Client: The target is an AbrB/MazE/SpoVT family DNA-binding domain-containing protein from the Bacteroidota/Chlorobiota group, possibly a single domain of it: MATRKRKGMWIKNSSTKPVAIEMATRKVSLSPGQKLLISAEEVRDTTLRANLQVRAISIVRPSSDEEEEALQRYLAGDGPEVAAPEEDVPDPEEL

The starting design is a 65-residue minibinder: SEEKKEYYREVAEKWKEQIRNFIERNGGKVSDKALIKALELLAADPDATPKEAEEYLKEIVAELQ

Backbone model:
């Protein structure tokens, strides 16, 4: 199923100091080099975009549909926090 | 896959000026891996402004150099 929806993103703290981002949905903190998954809604958050603009954070890659669903469960209190991936991408989710 | 290639072609056409500027900033030498990542980021935010698209392209240069 191909869709043209905005996706969430994996971001990372590309600076040498801790970065805190207070989005409308939640406040997050990243240690240097730490990655975090943000939702499609959060991609447009004004505070998030300001941190991207000044290069305090950078974008690693878009999320998958599975990662987005897992994030929504975590934010609803029904699941564990989504773990940052290593470089390898699992293959069984394309159907 | 063939479907992804067609979609990335559509994304490339939509953002061709920004992509051209990106390639020029890199001396006309942009690897296929860098281009694919750029298209992936641009495809992931179809409502991006030209300024936001430039921000995504800057991320590619910093990461792949």
């Amino acid at each position: 199923m191909a869709t043209r929806k905005r996706k969430g993103m994996w971001i990372k703290n590309s600076s040498t100091k801790p970065v805190a981002i207070e989005m409308a949905t939640r406040k997050v903190s990243l240690s240097p080099g730490q990655k975090l998954l943000i939702s499609a809604e959060e991609v447009r958050d004004t505070t998030l975009r300001a941190n991207l603009q000044v290069r305090a954070i950078s974008i690693v890659r878009p999320s998958s549909d599975e990662e987005e669903e897992a994030l929504q469960r975590y934010l609803a209190g029904d699941g564990p926090e989504v773990a940052a991936p290593e470089e390898d991408v699992p293959d069984p989710e394309e159907l | 896959s063939e479907e992804k290639k067609e979609y990335y072609r559509e994304v490339a056409e939509k953002w061709k000026e920004q992509i051209r500027n990106f390639i020029e900033r890199n001396g006309g030498k942009v690897s296929d891996k860098a281009l694919i990542k750029a298209l992936e980021l641009l495809a992931a935010d179809p409502d991006a402004t030209p300024k936001e698209a430039e921000e995504y392209l800057k991320e590619i240069v910093a990461e792949l150099q």

Where does it sit?

Consultant: Its second and third helices lie against the target's strand from Ser58 to Pro62. Acidic residues in the connecting loop and third helix meet target Arg6, Arg44 and Arg49. All structures and outcomes here are computed, not measured.

Client: Rate K37L/E59N as positive, negative or null for affinity.

Consultant: Positive, by prediction. In helix 2, binder Leu37 trades lysine's hydrogen bond to the target's Val60 backbone for packing against Val60, Arg61 and Val89. In helix 3, Glu59 rests against target Ser58, whereas Asn59 hydrogen-bonds to the backbone of target Leu52 and Ile59. Either change could be responsible, and both carry forward.

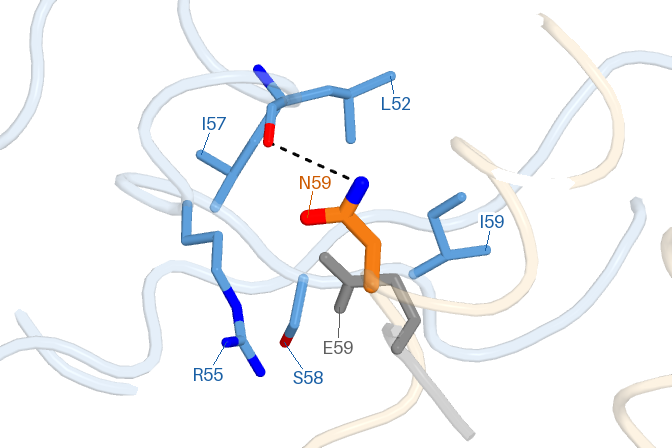
E59N, with the old side chain gray, the new one orange, and target Leu52, Arg55, Ile57, Ser58 and Ile59 blue. Each close-up shows one of several predicted models, with close polar atoms joined by dashes; the discussion ignores those that don't recur across predictions.

Client: Is binding diminished if L37F/D45T/D47N is added?

Consultant: Yes, greatly, in the prediction; this candidate has no reliable placement on the target. Phenylalanine may crowd the space Leu37 fills, and threonine cannot reproduce the salt bridge from the binder's loop residue Asp45 to target Arg44.

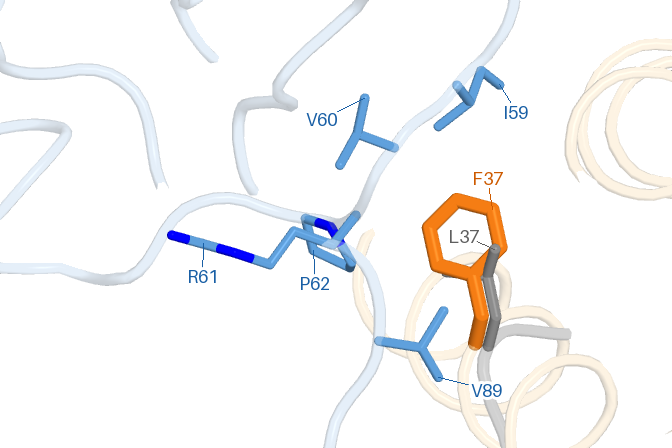
L37F, overlaid on the earlier pose, beside target Val60, Arg61 and Val89.

Client: Does A44I/K58R strengthen or weaken the complex?

Consultant: It weakens the modelled complex severely. Binder residue 44 keeps its backbone hydrogen bond with target Lys7 and its packing against Lys7 and Pro62, while binder residue 58 still only grazes target Arg55. The contacts don't explain the drop.

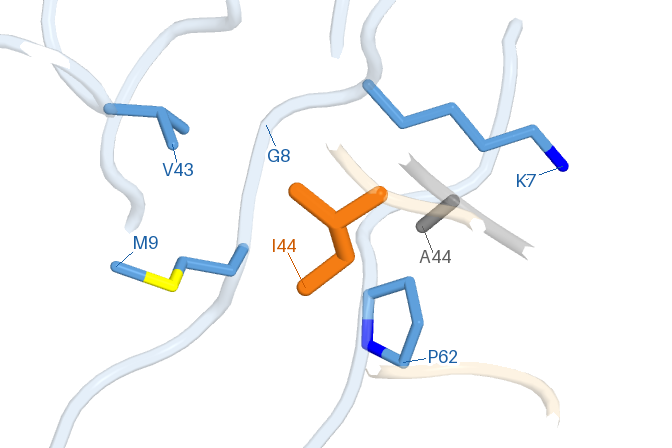
A44I beside target Lys7, Met9, Val43 and Pro62.

Client: What does E55S do to binding?

Consultant: It weakens predicted binding. Glu55, in the binder's third helix, forms a salt bridge with target Arg49. Serine makes no lasting contact, probably being too short to offer anything in exchange.

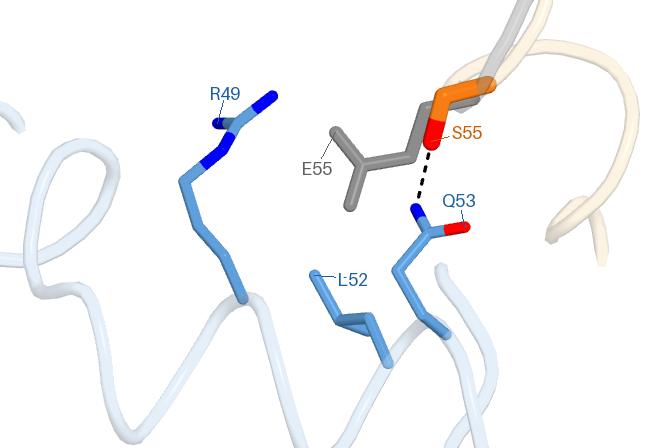
E55S near target Arg49, Leu52 and Gln53.

Client: Predict the effect of L37R/V61L on complex formation.

Consultant: It is predicted to be disfavoured. Binder Arg37 hydrogen-bonds to the target's Val60 backbone but gives up leucine's packing against Val60 and Val89, suggesting that this patch prefers a nonpolar partner. Binder residue 61 has no persistent contact in either form.

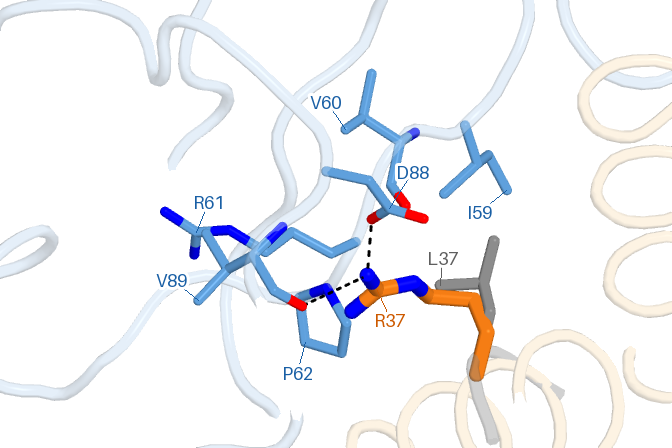
L37R beside target Val60, Arg61 and Val89.

Client: Would one expect Y8R to bind less well than the best design so far?

Consultant: No, better binding is expected, and the change is kept. In helix 1, Tyr8 lies against the target's last residue, Leu95, which Arg8 merely brushes. However, binder Lys4 gains a hydrogen bond to that residue's backbone, and binder Leu37 now touches it too. Extra positive charge may suit the target's acidic tail.

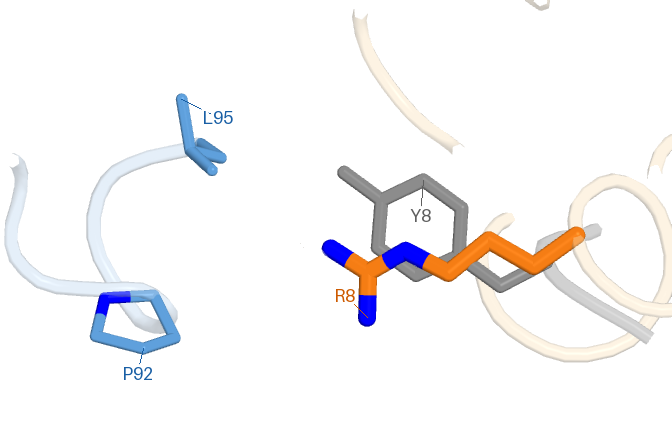
Y8R near target Pro92 and Leu95.

Client: Is I36Y positive, negative or null for affinity?

Consultant: Strongly negative, as modelled. Binder Ile36, in helix 2, nestles against target Pro92 and Leu95. Tyrosine holds no stable contact and the binder sits differently, perhaps because the ring doesn't fit against the tail.

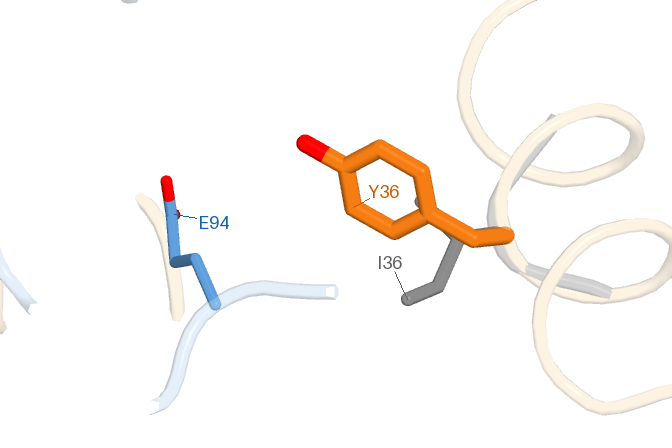
I36Y near target Glu94, with the old binder overlaid on the new pose.

Client: Does E52D diminish binding?

Consultant: Yes, predicted binding falls. Binder Glu52, in helix 3, pairs with target Arg44 and leans against Arg49, while the shorter aspartate forms salt bridges with both. That alone doesn't explain the decline, though lost packing elsewhere, including binder Leu41 against target Arg61, may contribute.

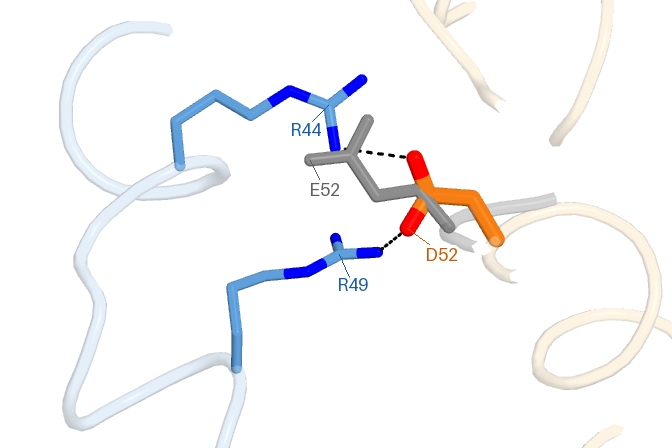
E52D with target Arg44 and Arg49.

Client: Does Y7D make the complex stronger or weaker?

Consultant: Much weaker, by prediction, with no dependable binding arrangement. Binder Tyr7, in helix 1, rests against target Arg4. A small, charged aspartate offers less packing surface, which may matter in this version of the binder.

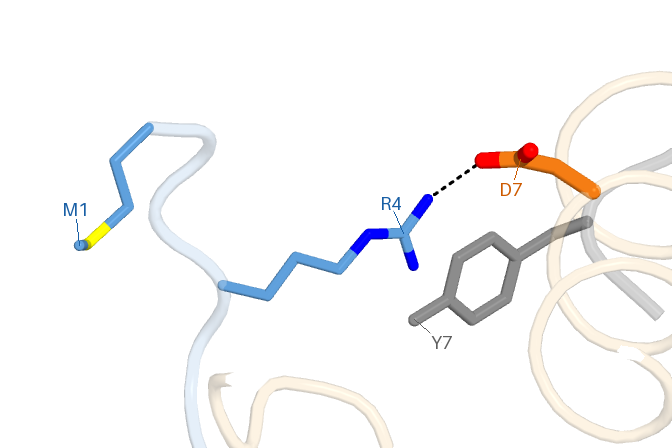
Y7D near target Met1 and Arg4.

Client: What does E10F/I36M/E40Y do to binding?

Consultant: It sharply weakens computed binding and leaves the binder's placement uncertain. Beforehand, binder Ile36 and Glu40 both touch target Leu95, while binder Glu10 only skims target Met1. Disturbed packing around the tail is plausible, but no single change can be blamed.

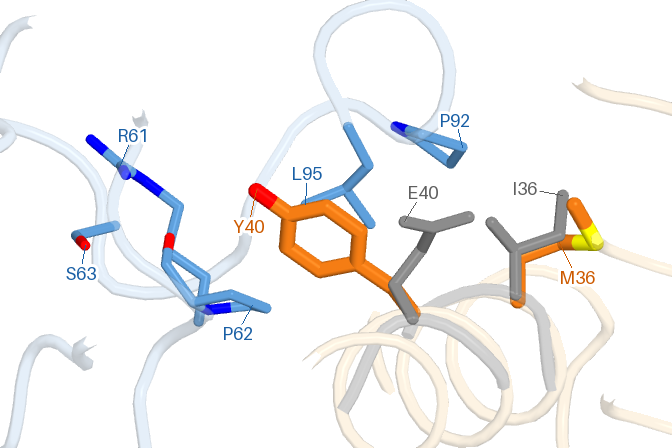
E40Y and I36M, overlaid on the earlier pose, near target Pro62, Pro92 and Leu95.

Client: Predict how K4R/L41V affects complex formation.

Consultant: It is predicted to be favoured, so both changes stay. Binder Lys4 hydrogen-bonds only to the backbone of target Leu95; arginine also reaches the Glu94 backbone and lies against Leu95, plausibly helped by its additional hydrogen-bond donors. In helix 2, the smaller Val41 retains leucine's contacts with target Ile59 and Pro62 but leaves Arg61. Their contributions can't be separated.

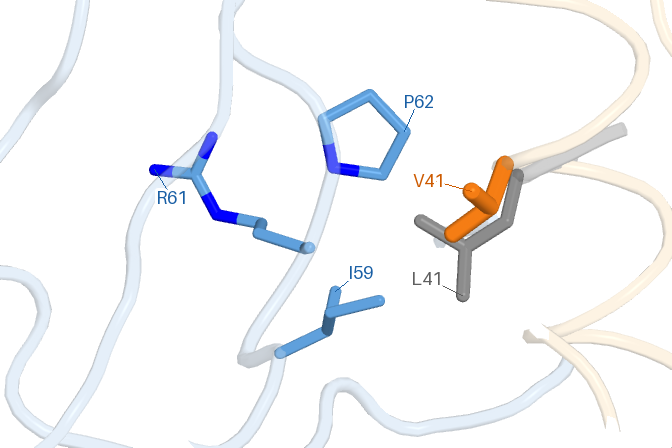
L41V beside target Ile59, Arg61 and Pro62.

Client: Would one anticipate weaker binding from Y7D/E40S/E55M than from the best design so far?

Consultant: No, better binding is expected, and all three carry forward. Binder Met55 exchanges the salt bridge with target Arg49 for packing against Leu52, while still touching Gln53, a natural role for a long nonpolar side chain. Binder Ser40 keeps contact with target Pro62 and Leu95. Binder Asp7 leaves target Met1 but stays against target Arg4, which gains bonds to binder Glu10 and the Ala43 backbone. Y7D alone fares badly in the earlier design, so its effect seems to depend on the surrounding sequence.

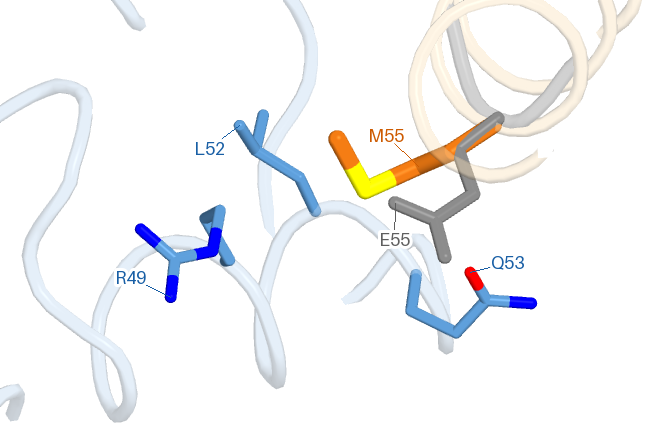
E55M near target Arg49, Leu52 and Gln53.

Client: How would you rate D32K/L37K/A62K for affinity?

Consultant: Very negative, in the prediction, and no convincing placement emerges. Lysine probably substitutes poorly for binder Leu37 against target Val60, Arg61 and Leu95, and binder Lys62 could repel target Arg55, which Ala62 touches. Binder Asp32 has no regular contact to lose.

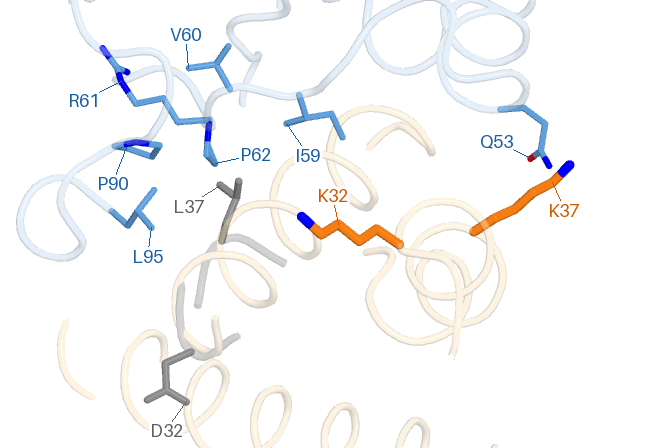
L37K and D32K, overlaid on the earlier pose, with target Val60, Arg61 and Leu95.

Client: Is binding diminished with A44W/N59L?

Consultant: Yes, modelled binding is much diminished. Binder Trp44 adds contacts with target Met9 and Val43, but may be too bulky so near the target's Lys7 backbone. Binder Leu59 retains a main-chain hydrogen bond with target Ile59 but, lacking asparagine's amide, loses those to Leu52 and Ile57. Either could be costly.

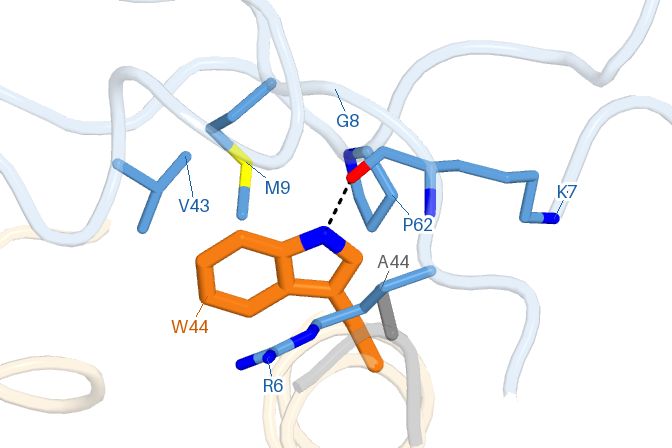
A44W beside target Lys7, Met9, Val43 and Pro62.

Client: Does V41M strengthen or weaken the complex?

Consultant: Neither, by prediction. Binder Met41 covers target Ile59 and Pro62 as valine does, and also reaches Met9, without a clear net benefit. Val41 stays.

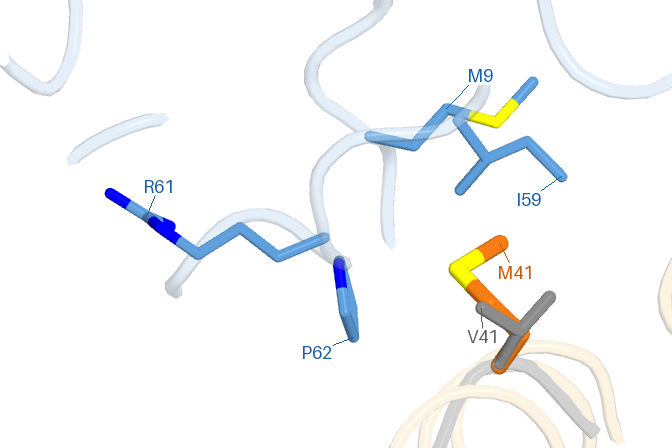
V41M beside target Met9, Ile59 and Pro62.

Client: What does D7E/L64N do to binding?

Consultant: Nothing notable; predicted binding holds steady. Binder Glu7 touches target Arg4 just as aspartate does. Binder Asn64 loses leucine's contact with target Val89, which therefore seems dispensable. Neither change is kept.

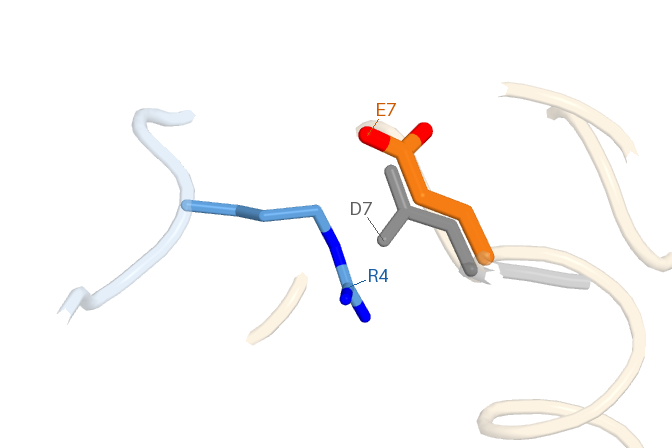
D7E beside target Arg4.

Client: Predict the outcome of L37K/V41F for complex formation.

Consultant: It is predicted to be heavily disfavoured. Binder Lys37 gains a hydrogen bond to the target's Ile59 backbone but loses leucine's packing against Arg61 and Leu95. Binder Phe41 spreads across more of the strand, yet binder Arg4 and Ser40 also lose contacts with target Leu95. A loosened hold on the tail may be the cost.

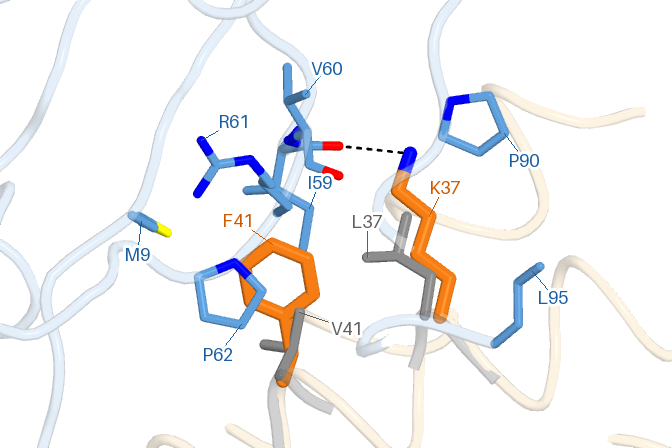
V41F and L37K with target Met9, Ile59, Val60, Arg61, Pro62 and Leu95.

Client: Would one expect R4L/P46D to bind less well than the best design so far?

Consultant: Yes, far weaker binding is expected. Binder Leu4 still touches target Leu95 but cannot make arginine's hydrogen bonds to the Glu93 and Leu95 backbone. In the binder's loop, Asp46 gains a salt bridge with target Arg4 while giving up proline's packing against Thr3 and Arg6. Losing proline's rigidity may also hurt.

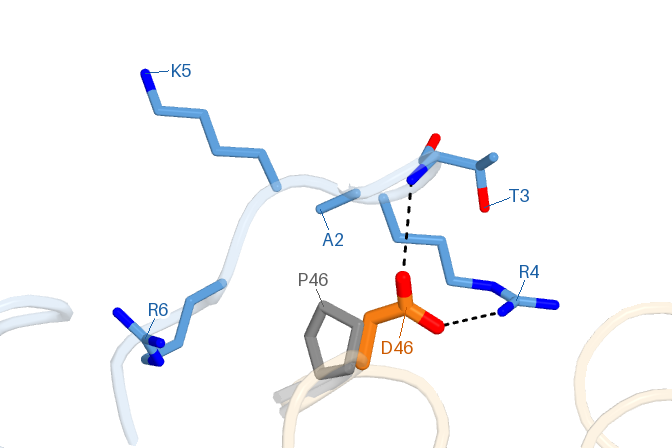
P46D beside target Thr3, Arg4, Lys5 and Arg6.

Client: Rate D7E/A43L/E63P as positive, negative or null for affinity.

Consultant: Negative, as computed. Binder Glu7 forms a salt bridge with target Arg4, and binder Leu43 replaces alanine's backbone hydrogen bond to that arginine with packing. Binder Pro63 loses glutamate's salt bridge with target Lys12, hydrogen bond to Ser14 and contact with Ser58. Proline may also fray the end of helix 3.

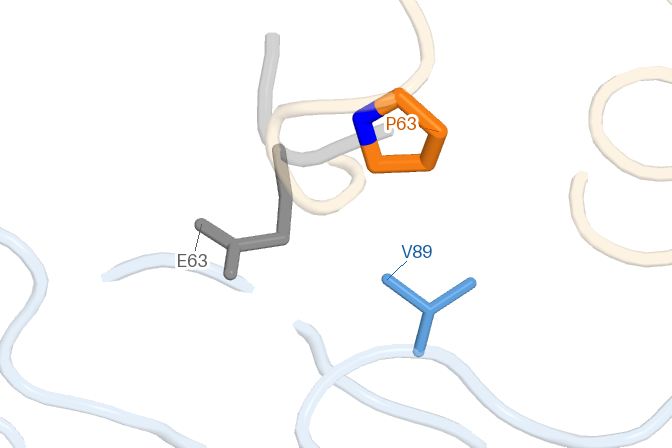
E63P near target Val89, with the old binder overlaid on the new pose.

Client: Which design is best overall?

Consultant: The one carrying K4R/Y7D/Y8R/K37L/E40S/L41V/E55M/E59N. It is predicted to bind far better than the starting design, and its interface is modelled with confidence.

Its sequence is: SEERKEDRREVAEKWKEQIRNFIERNGGKVSDKALILALSVLAADPDATPKEAEMYLKNIVAELQ

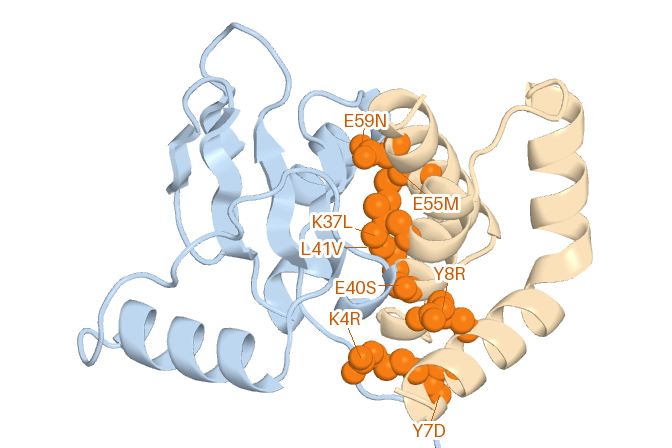
The whole final complex, with the target pale blue, the binder pale orange, and side chains that differ from the start as orange spheres.

Client: What does this target want from a binder?

Consultant: The predictions favour aliphatic side chains against the target's Ile59 to Pro62 stretch and its tail: isoleucine at binder position 36, leucine at 37, and valine or methionine at 41. Around these, they favour side chains that donate hydrogen bonds to the target's backbone, with binder Asn59 at the strand and binder Arg4 and Arg8 at the acidic tail.

The target's basic residues are met by acidic ones, namely binder Glu10, Asp45, Asp47, Glu52 and Glu63, with glutamate preferred over aspartate at 52. Binder position 55 appears to need enough length to reach the target's helix, as glutamate and methionine do, while compact Ala44 and Pro46 seem suited to the target's N-terminal segment.

The predictions argue against tyrosine at binder position 36 and serine at 55. They also discourage charged or aromatic residues at 37, bulk at 44, leucine at 4 or 59, and proline at 63, though each of those warnings rests on candidates with several changes at once.